The target was a Knr4/Smi1-like domain-containing protein from Bacillus, possibly just one domain of it.

Target sequence: MNLNFEYTFKQIKAEDIEIFERLNGLELPEDYKSFLLRDNGGKSNRRRFTTKDDVVTSSIMMFFPLSEETENNLQNSLNYYIKGNKLPSRLIPIGKDPADNIICMSIHGSDIGSVYHCHTYQIKNEAELEAKFIREIASSFTEFINKLSEK

Starting nanobody, numbered sequentially along the chain: QVQLVESGGGLVQAGGSLRLSCAASERDSSIAAMGWFRQAPGKEREFVAAIILRIGKTDYADSVKGRFTISRDNNKNTISLQMNSLKPEDTAVYYCAASTSWLHYTEESVYSHWGQGTQVTVSS

Predicted complex (target, then binder):
């Protein structure tokens, strides 16, 4: 199911995603790449979700674009949260909620494609962060998109 | 502040070759892409070729594909444009440009640093 966007960023090509992958040494799931090619980030009309354990209800207020038009973009969030060791290295930030917590997707390991809500505000140790502050929303990006509802 | 200096322009007969060079005045690690643009009299400046410095990825305008080759030297401060099989329609002022962004690097609007230009004239 496709999302309608209140705003989105300048269109990109498959080549742009390939360059992003090469520059950062990563691979993105195909369904997420298809999403970026259709609508390069922004704010969707359907954005509300609840984590699978029913603990967190929130909204993805912005999907991070592959773009230089905003500082809230895929590259900057990757640099800050992942390369800056604030979140597990298997994850990539894909958006933010109203409180600036981070929606992430796994791109490495056994859970590739799984989408999480991440409370990045307080990191005291990695085990506590995973168990308490990173909660699964969906098992794939497609499942995540299909679960989003209007507010 | 980086300054770009082009060289290698001149007059050549159709079918001939020229090699343009562009040197940056100093190394600037924030430069992600460099390219060549050209402007013929009375026309808008158009994309010719570009390279993403960190990975060596190149791109070309369709009108020059197969005839022109963009490359960088080992010190990473200089790019070159080898122009083969030149045609009268290649006559233009050729500009070197640099951008801090690799995204949309074939588009003129992302380039913030420009050289003075070098004239290339191809006679029939």
């Amino acid at each position: 199911m496709n999302l309608n966007f209140e705003y989105t960023f300048k269109q990109i090509k498959a080549e742009d995603i390939e360059i992003f992958e090469r520059l950062n040494g990563l691979e993105l799931p195909e369904d997420y790449k298809s999403f970026l090619l259709r609508d390069n980030g922004g704010k969707s009309n359907r954005r509300r979700f609840t984590t699978k354990d029913d603990v967190v209800t929130s909204s993805i207020m912005m999907f991070f674009p592959l773009s230089e038009e905003t500082e809230n973009n895929l590259q900057n969030s990757l640099n800050y949260y992942i390369k800056g060791n604030k979140l597990p290295s298997r994850l990539i930030p894909i958006g933010k909620d109203p409180a600036d917590n981070i929606i992430c997707m796994s791109i490495h390991g056994s859970d590739i494609g799984s989408v999480y809500h991440c409370h990045t505000y307080q990191i005291k140790n990695e085990a506590e962060l995973e168990a308490k502050f990173i909660r699964e929303i969906a098992s794939s990006f497609t499942e995540f998109i299909n679960k989003l509802s209007e507010k | 502040q980086v300054q770009l200096v082009e060289s290698g322009g001149g007059l050549v007969q159709a079918g001939g070759s020229l090699r343009l060079s562009c040197a940056a005045s100093e190394r600037d690690s924030s430069i992600a892409a460099m390219g060549w643009f050209r402007q013929a009299p009375g026309k808008e400046r158009e994309f010719v070729a570009a390279i993403i410095l960190r990975i060596g990825k190149t791109d070309y305008a369709d009108s020059v594909k197969g005839r022109f080759t963009i490359s960088r030297d080992n010190n990473k401060n200089t790019i070159s444009l080898q122009m083969n099989s030149l045609k009268p329609e290649d006559t233009a002022v050729y500009y070197c440009a640099a951008s801090t962004s690799w995204l949309h690097y074939t588009e003129e609007s992302v380039y913030s640093h420009w050289g003075q230009g070098t004239q290339v004239t191809v006679s029939s």

Every structure and binding effect that follows was computed rather than measured.

## Trial 1: Position 103

We begin in the binder's CDR3 with Leu103 to Val, and predicted affinity fell sharply. The leucine had rested against the target's helical Asp16 and the loop residues Leu66 and Ser67. With valine, the complex could not be modelled with confidence, so there were no new contacts to compare. Perhaps the shorter side chain could not span helix and loop.

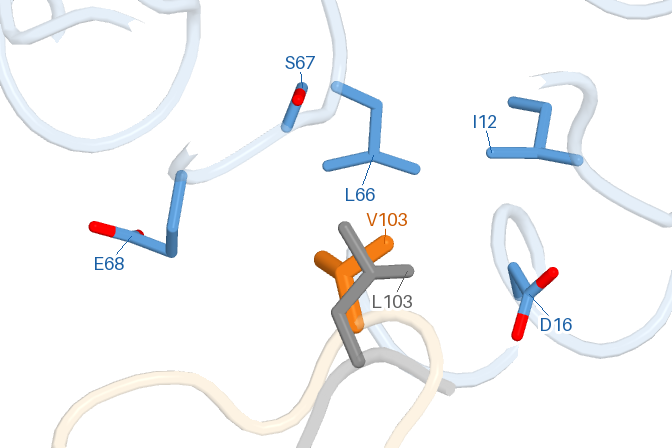
Leu103 to Val near the target's Asp16, Leu66 and Ser67, with the old side chain gray, the new one orange and target residues blue. Throughout, dashed lines are the polar contacts of just the one model drawn; the text goes by what most predictions agree on, which may be fewer bonds.

## Trial 2: Position 105

Further along CDR3, Tyr105 to Arg outperformed the starting design in silico. The tyrosine had only grazed the target's Glu15 and Ile19, whereas arginine formed a salt bridge with Glu15. A positive charge beside that acidic stretch of helix plausibly explained the gain, and this became the running best.

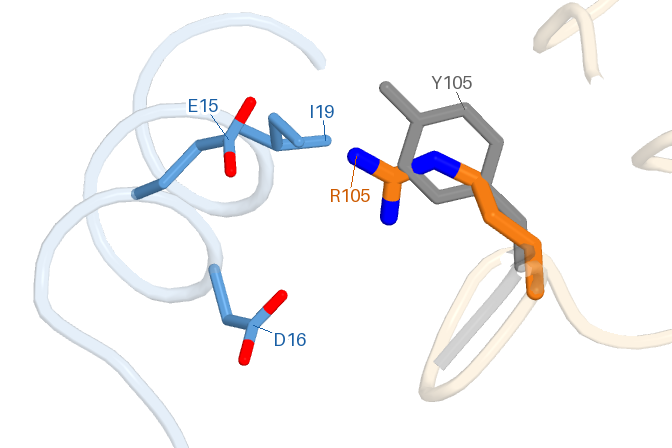
Tyr105 to Arg beside the target's Glu15, Asp16 and Ile19.

## Trial 3: Positions 54 and 107

Next came Arg54 to Val in CDR2 with Glu107 to Asn in CDR3. Predicted binding was much weaker, and both were dropped.

Valine still leaned on the target's Leu23 but could not repeat arginine's hydrogen bond to its backbone. Neutral asparagine gave up glutamate's salt bridge to the target's Lys10, and the binder's Leu103 also slipped off Leu66. Any of these losses could have mattered.

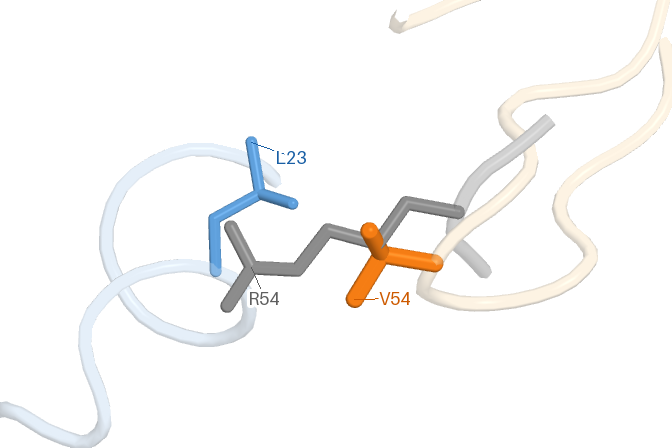
Arg54 to Val next to the target's Leu23.

## Trial 4: Positions 57 and 59

Two swaps in CDR2, Lys57 to Tyr and Asp59 to Ile, together raised predicted affinity and gave a new running best.

Lysine had formed a salt bridge with the target's Glu15. Tyrosine instead lay along the helix, against Glu18, Ile19 and Arg22, and hydrogen-bonded to Glu18. Isoleucine only brushed Ile19, but it removed a negative charge that had sat close to Glu15. Broader coverage and less repulsion were both reasonable explanations.

Notice that the rest of the binder adjusted too. Ser101 gained a hydrogen bond to the target's Glu68, Leu103 reached that same residue, and His104 met Ile12. Meanwhile Arg54 loosened from Leu23, and Arg105 lost its salt bridge.

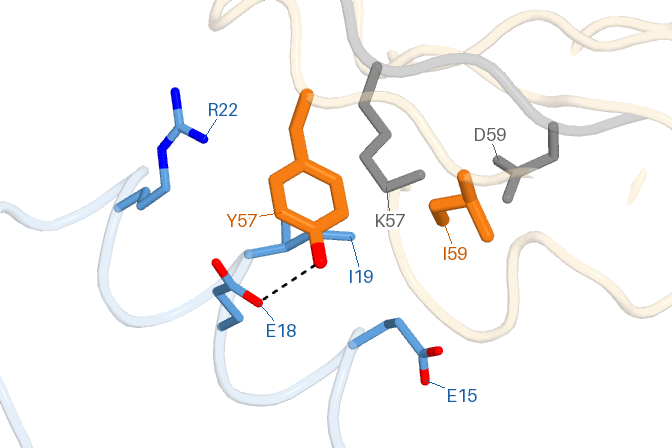
Lys57 to Tyr and Asp59 to Ile with the target's Glu15, Glu18, Ile19 and Arg22.

## Trial 5: Position 54

Arg54 to Gln left predicted binding essentially unchanged. By now the arginine was only skimming the target's Leu23. Glutamine sat against it more fully, but that apparently added little, and the running best stood.

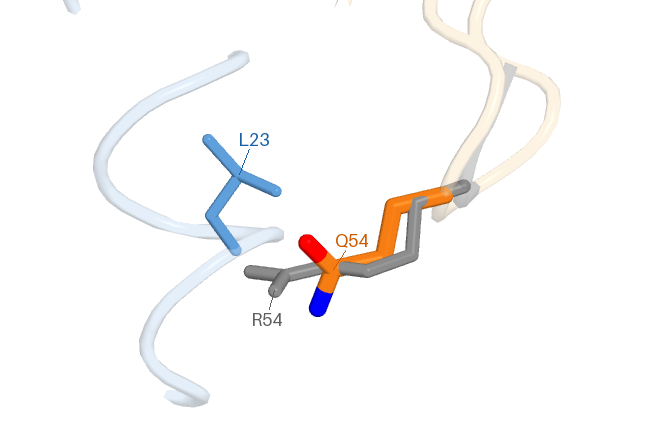
Arg54 to Gln alongside the target's Leu23.

## Trial 6: Position 52

Ile52 to Leu, in CDR2, was computed to be unfavorable. Both side chains lay against the target's Ile19, so the contacts did not explain the drop. Isoleucine branches closer to the backbone, and that shape may have fitted better. It stayed.

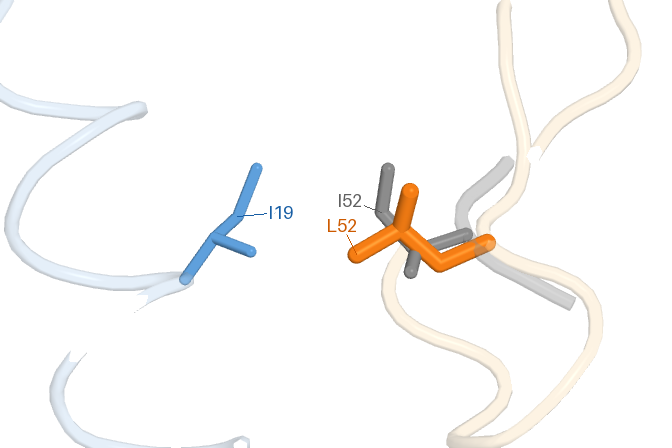
Ile52 to Leu against the target's Ile19.

## Trial 7: Positions 55 and 103

With Ile55 to Ser in CDR2 and Leu103 to Met in CDR3, the design underperformed the running best by a wide margin in silico.

Isoleucine had covered the target's Arg22 and Leu23, which the small, polar serine hardly reached. Methionine held on to the target's Leu66 and Ser67 but lost leucine's contact with Asp16 and Glu68. Packing thinned in both places, so I cannot single out either swap. Neither was kept.

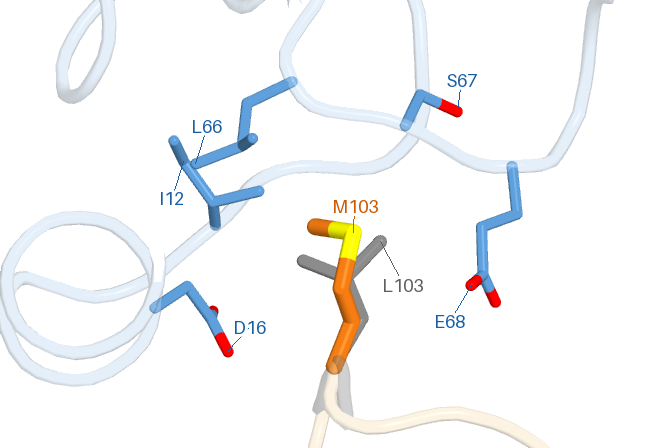
Leu103 to Met among the target's Asp16, Leu66, Ser67 and Glu68.

## Trial 8: Position 54

Arg54 to Leu made no real difference to predicted affinity. Like arginine, leucine made only glancing contact with the target's Leu23. The neighboring Ile55 picked up a backbone hydrogen bond to the target's Arg22, with no evident payoff, and arginine remained.

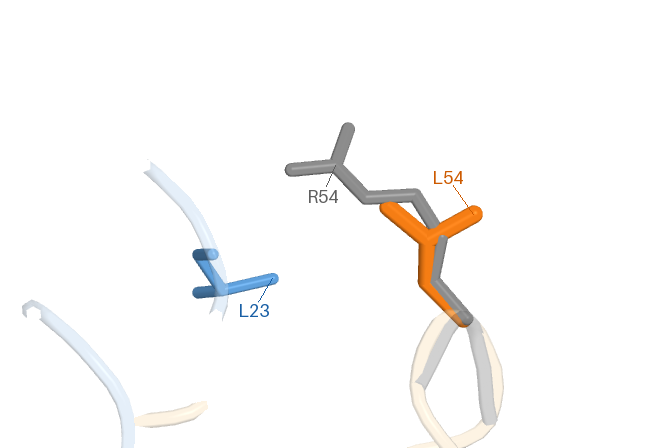
Arg54 to Leu near the target's Leu23.

## Trial 9: Positions 54 and 109

Arg54 to Leu was then paired with Ser109 to Asp in CDR3, and predicted binding again held level.

This time leucine settled against the target's Leu23, and the binder's Tyr57 reached Glu15. Serine had made no lasting contact, while aspartate came just within reach of the target's Lys10. The charges were complementary but formed no salt bridge. The running best was retained.

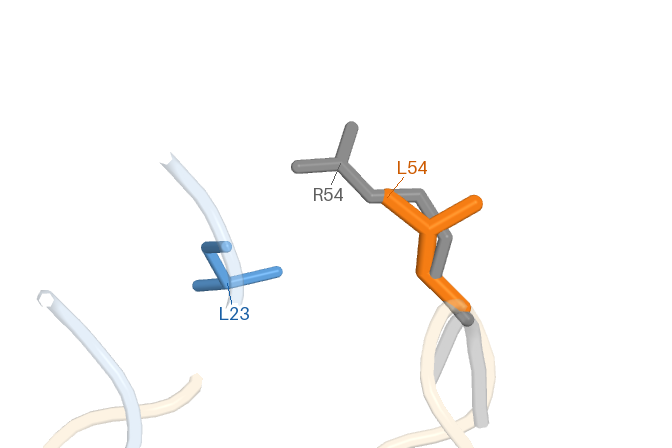
Arg54 to Leu, from the paired swap, with the target's Leu23.

## Trial 10: Positions 54 and 104

Arg54 to Met together with His104 to Met in CDR3 was expected to hurt binding badly, and the pair was discarded.

Met54 made fuller contact with the target's Leu23 than arginine had. Met104 preserved histidine's contact with the target's Lys10 and its backbone hydrogen bond to Asp16, but lost Ile12. The binder's Thr106 also lost a hydrogen bond to Lys13. Given how tolerant position 54 had been, I suspect the loss of the histidine ring, though that was never tested alone.

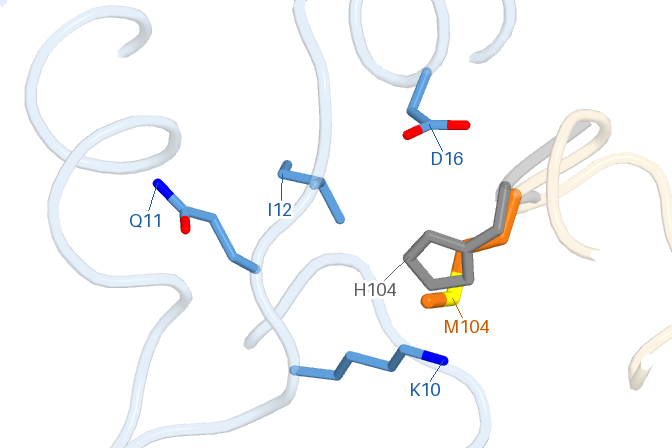
His104 to Met near the target's Lys10, Ile12 and Asp16.

## Trial 11: Position 57

Predicted affinity fell steeply with Tyr57 to Val. Valine kept only the contact with the target's Arg22, giving up Ile19, Glu18 and the hydrogen bond. The position seemed to need a large ring to cover the helix, with a polar tip for the glutamate. Tyrosine stayed.

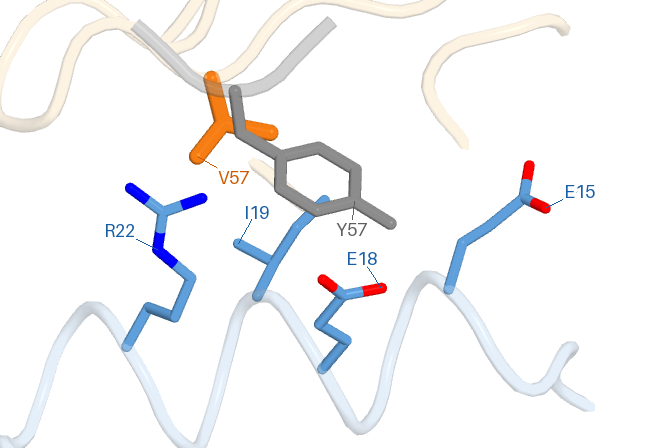
Tyr57 to Val facing the target's Glu18, Ile19 and Arg22.

## Trial 12: Position 54

Arg54 to Lys performed on a par with the running best in silico and was not adopted. Lysine kept the charge and lay more snugly on the target's Leu23. Positive, polar and hydrophobic side chains had now all fared alike here, suggesting that this contact contributed little.

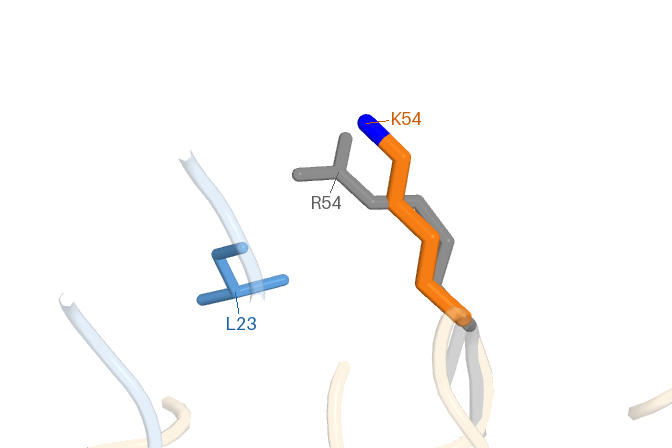
Arg54 to Lys beside the target's Leu23.

## Trial 13: Position 102

Back in CDR3, Trp102 to Tyr made predicted binding stronger. Tryptophan had spread across the target's Asp16, Ile19, Phe20, Leu23 and Leu66. The smaller tyrosine let go of Asp16 and Leu66, kept the hydrophobic patch on the helix, and added a hydrogen bond to Gln75.

A ring with a well-placed polar group was apparently worth more than extra bulk. This became the running best.

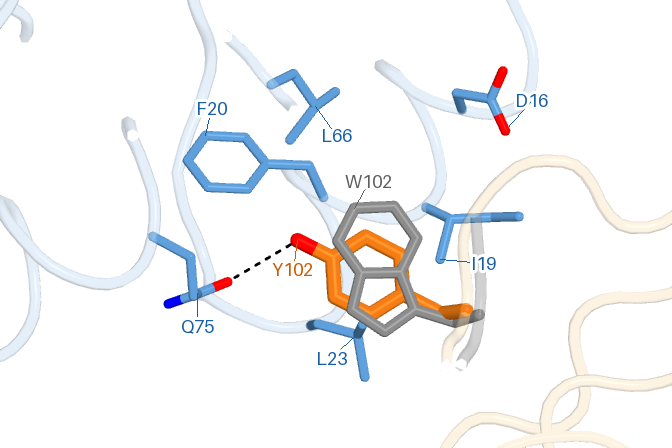
Trp102 to Tyr among the target's Ile19, Phe20, Leu23 and Gln75.

## Trial 14: Positions 52 and 103

The combination of Ile52 to Phe and Leu103 to Arg was computed to be strongly unfavorable and was set aside.

Isoleucine had sat on the target's Ile19, and leucine on Asp16, Leu66 and Ser67. The variant yielded no reliable binding arrangement, so any explanation is tentative. Both replacements were larger, and either might have crowded the interface, even with acidic target residues nearby for the arginine.

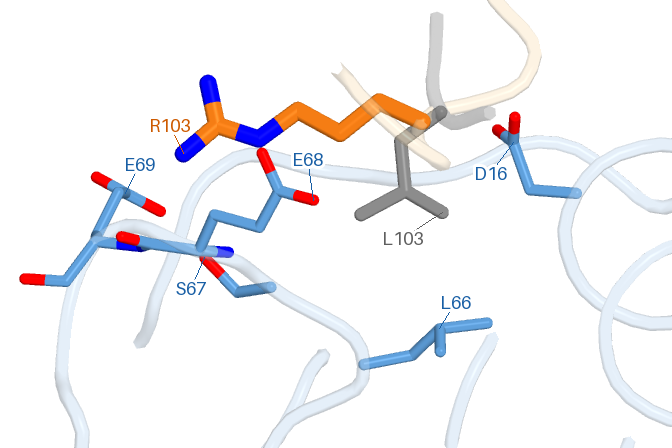
Leu103 to Arg near the target's Asp16, Leu66, Ser67 and Glu68, with the variant laid onto the earlier design's pose.

## Trial 15: Positions 52 and 57

Ile52 to Val with Tyr57 to Lys gave far weaker predicted binding, so the running best stood.

Valine maintained contact with the target's Ile19. Lysine touched Glu15 and Ile19 but abandoned Glu18, its hydrogen bond, and Arg22. Elsewhere in the binder, Ile55 reached Ile19 and Arg105 formed a salt bridge with Asp16, while His104 lost its backbone hydrogen bond to that aspartate. The result fitted the earlier cost of removing Tyr57, although Val52 may have contributed.

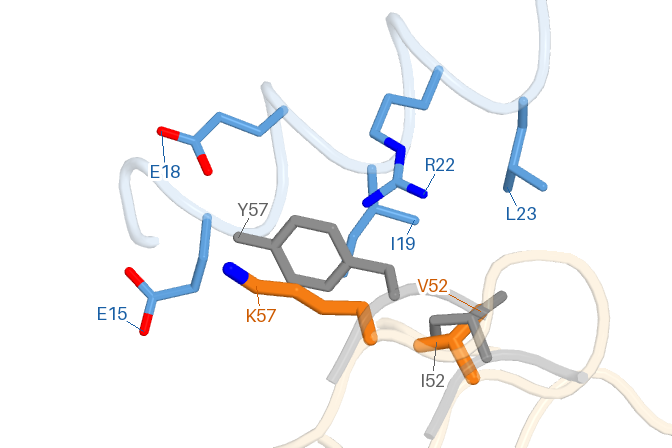
Tyr57 to Lys and Ile52 to Val with the target's Glu15, Glu18, Ile19 and Arg22.

## Trial 16: Position 106

Thr106 to Lys, in CDR3, was computed to be roughly neutral. Threonine's hydrogen bond to the target's Lys13 gave way to a faint contact with Glu15. Either that bond mattered little or the opposite charges made up for it. Threonine was retained.

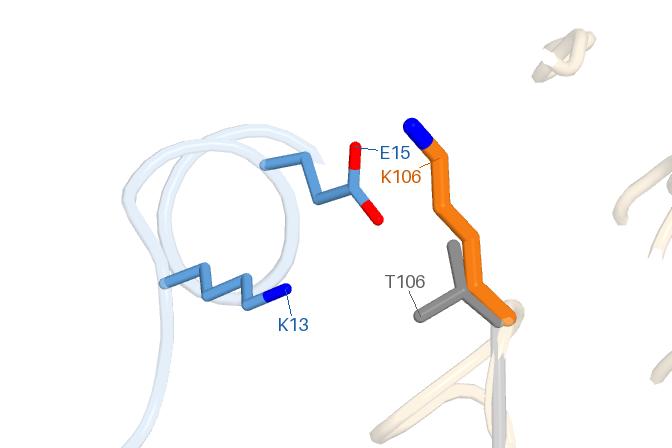
Thr106 to Lys with the target's Lys13 and Glu15.

## Trial 17: Position 102

Tyr102 to Lys sent predicted affinity far down. Lysine still touched the target's Leu23 and made a backbone hydrogen bond to Glu68, but Ile19, Phe20 and the bond to Gln75 were all lost. A flexible, charged chain was probably a poor substitute for a ring on this hydrophobic patch, and tyrosine stayed.

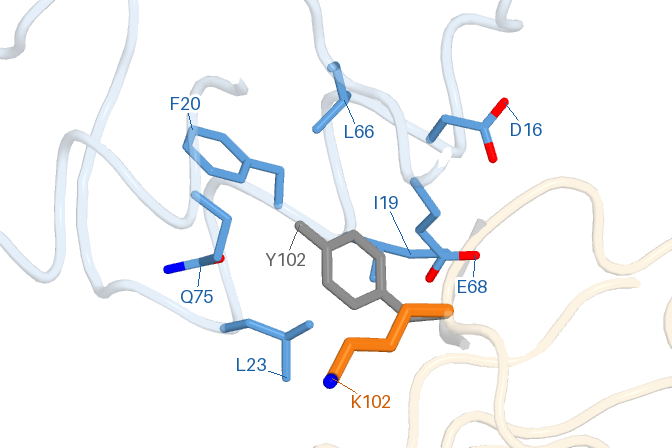
Tyr102 to Lys near the target's Ile19, Phe20, Leu23, Glu68 and Gln75.

## Trial 18: Positions 32 and 105

Ala32 to Gln in CDR1 and Arg105 to Ile in CDR3 together outperformed the running best in silico, and both were kept.

Neither alanine nor glutamine made persistent contact with the target. Arg105, no longer in a salt bridge, had only grazed the target's Asp16, and isoleucine just brushed Ile19. The binder's Ile59 did settle against Glu15, but these small shifts did not clearly explain the gain, or tell us which swap produced it.

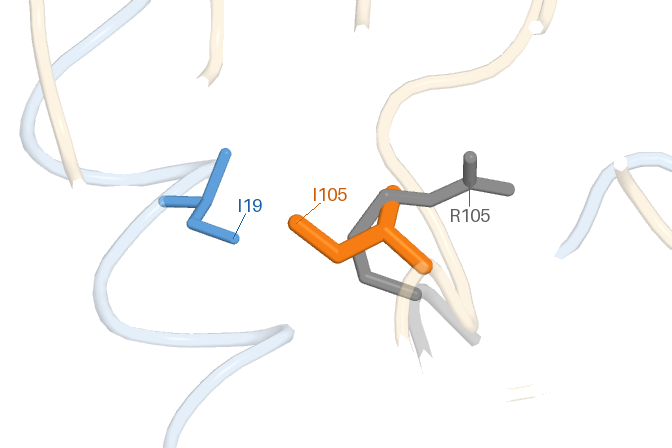
Arg105 to Ile near the target's Ile19.

## The resulting design

That last variant was the best overall. It carried Ala32 to Gln, Lys57 to Tyr, Asp59 to Ile, Trp102 to Tyr and Tyr105 to Ile, the last by way of arginine. Its interface was modelled with confidence, and its predicted binding was much stronger than the starting design's.

Final sequence: QVQLVESGGGLVQAGGSLRLSCAASERDSSIQAMGWFRQAPGKEREFVAAIILRIGYTIYADSVKGRFTISRDNNKNTISLQMNSLKPEDTAVYYCAASTSYLHITEESVYSHWGQGTQVTVSS

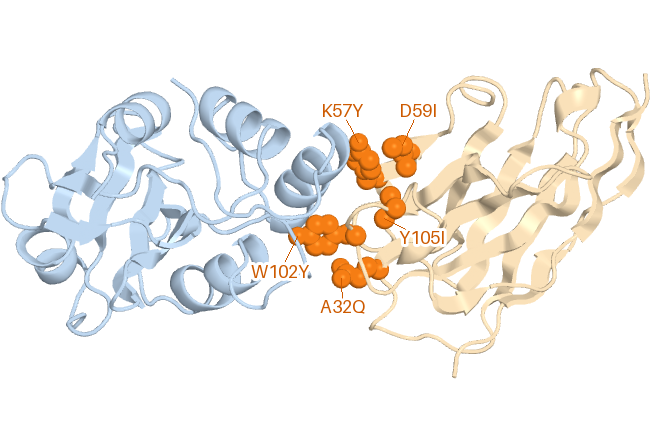
The whole final complex, with the target pale blue, the binder pale orange and side chains that differ from the start as orange spheres.

So what did this target want from a binder? The predictions favored covering its helix from Glu15 to Leu23, above all with two tyrosines. Tyr102 lay over the target's Ile19, Phe20 and Leu23 and hydrogen-bonded to Gln75. Tyr57 lay over Ile19 and Arg22 and hydrogen-bonded to Glu18.

Around them, the predictions favored particular aliphatic shapes: Ile52 on the target's Ile19, and Leu103 between Asp16 and the loop at Leu66 and Ser67. Paired swaps gave less direct support for Ile55 on Arg22 and Leu23, an uncharged residue at 59 beside Glu15, His104 against Lys10 and Ile12, and Glu107 opposite Lys10. Binder positions 54 and 106 had room for variation, and the best choice at 105 seemed to depend on the rest of the design.

The predictions argued against replacing either tyrosine with a small or charged side chain, and against treating even conservative swaps at 52 or 103 as harmless. Despite the acidic residues on this helix, they favored close-fitting rings and aliphatic side chains, backed by hydrogen bonds, over simply adding positive charge.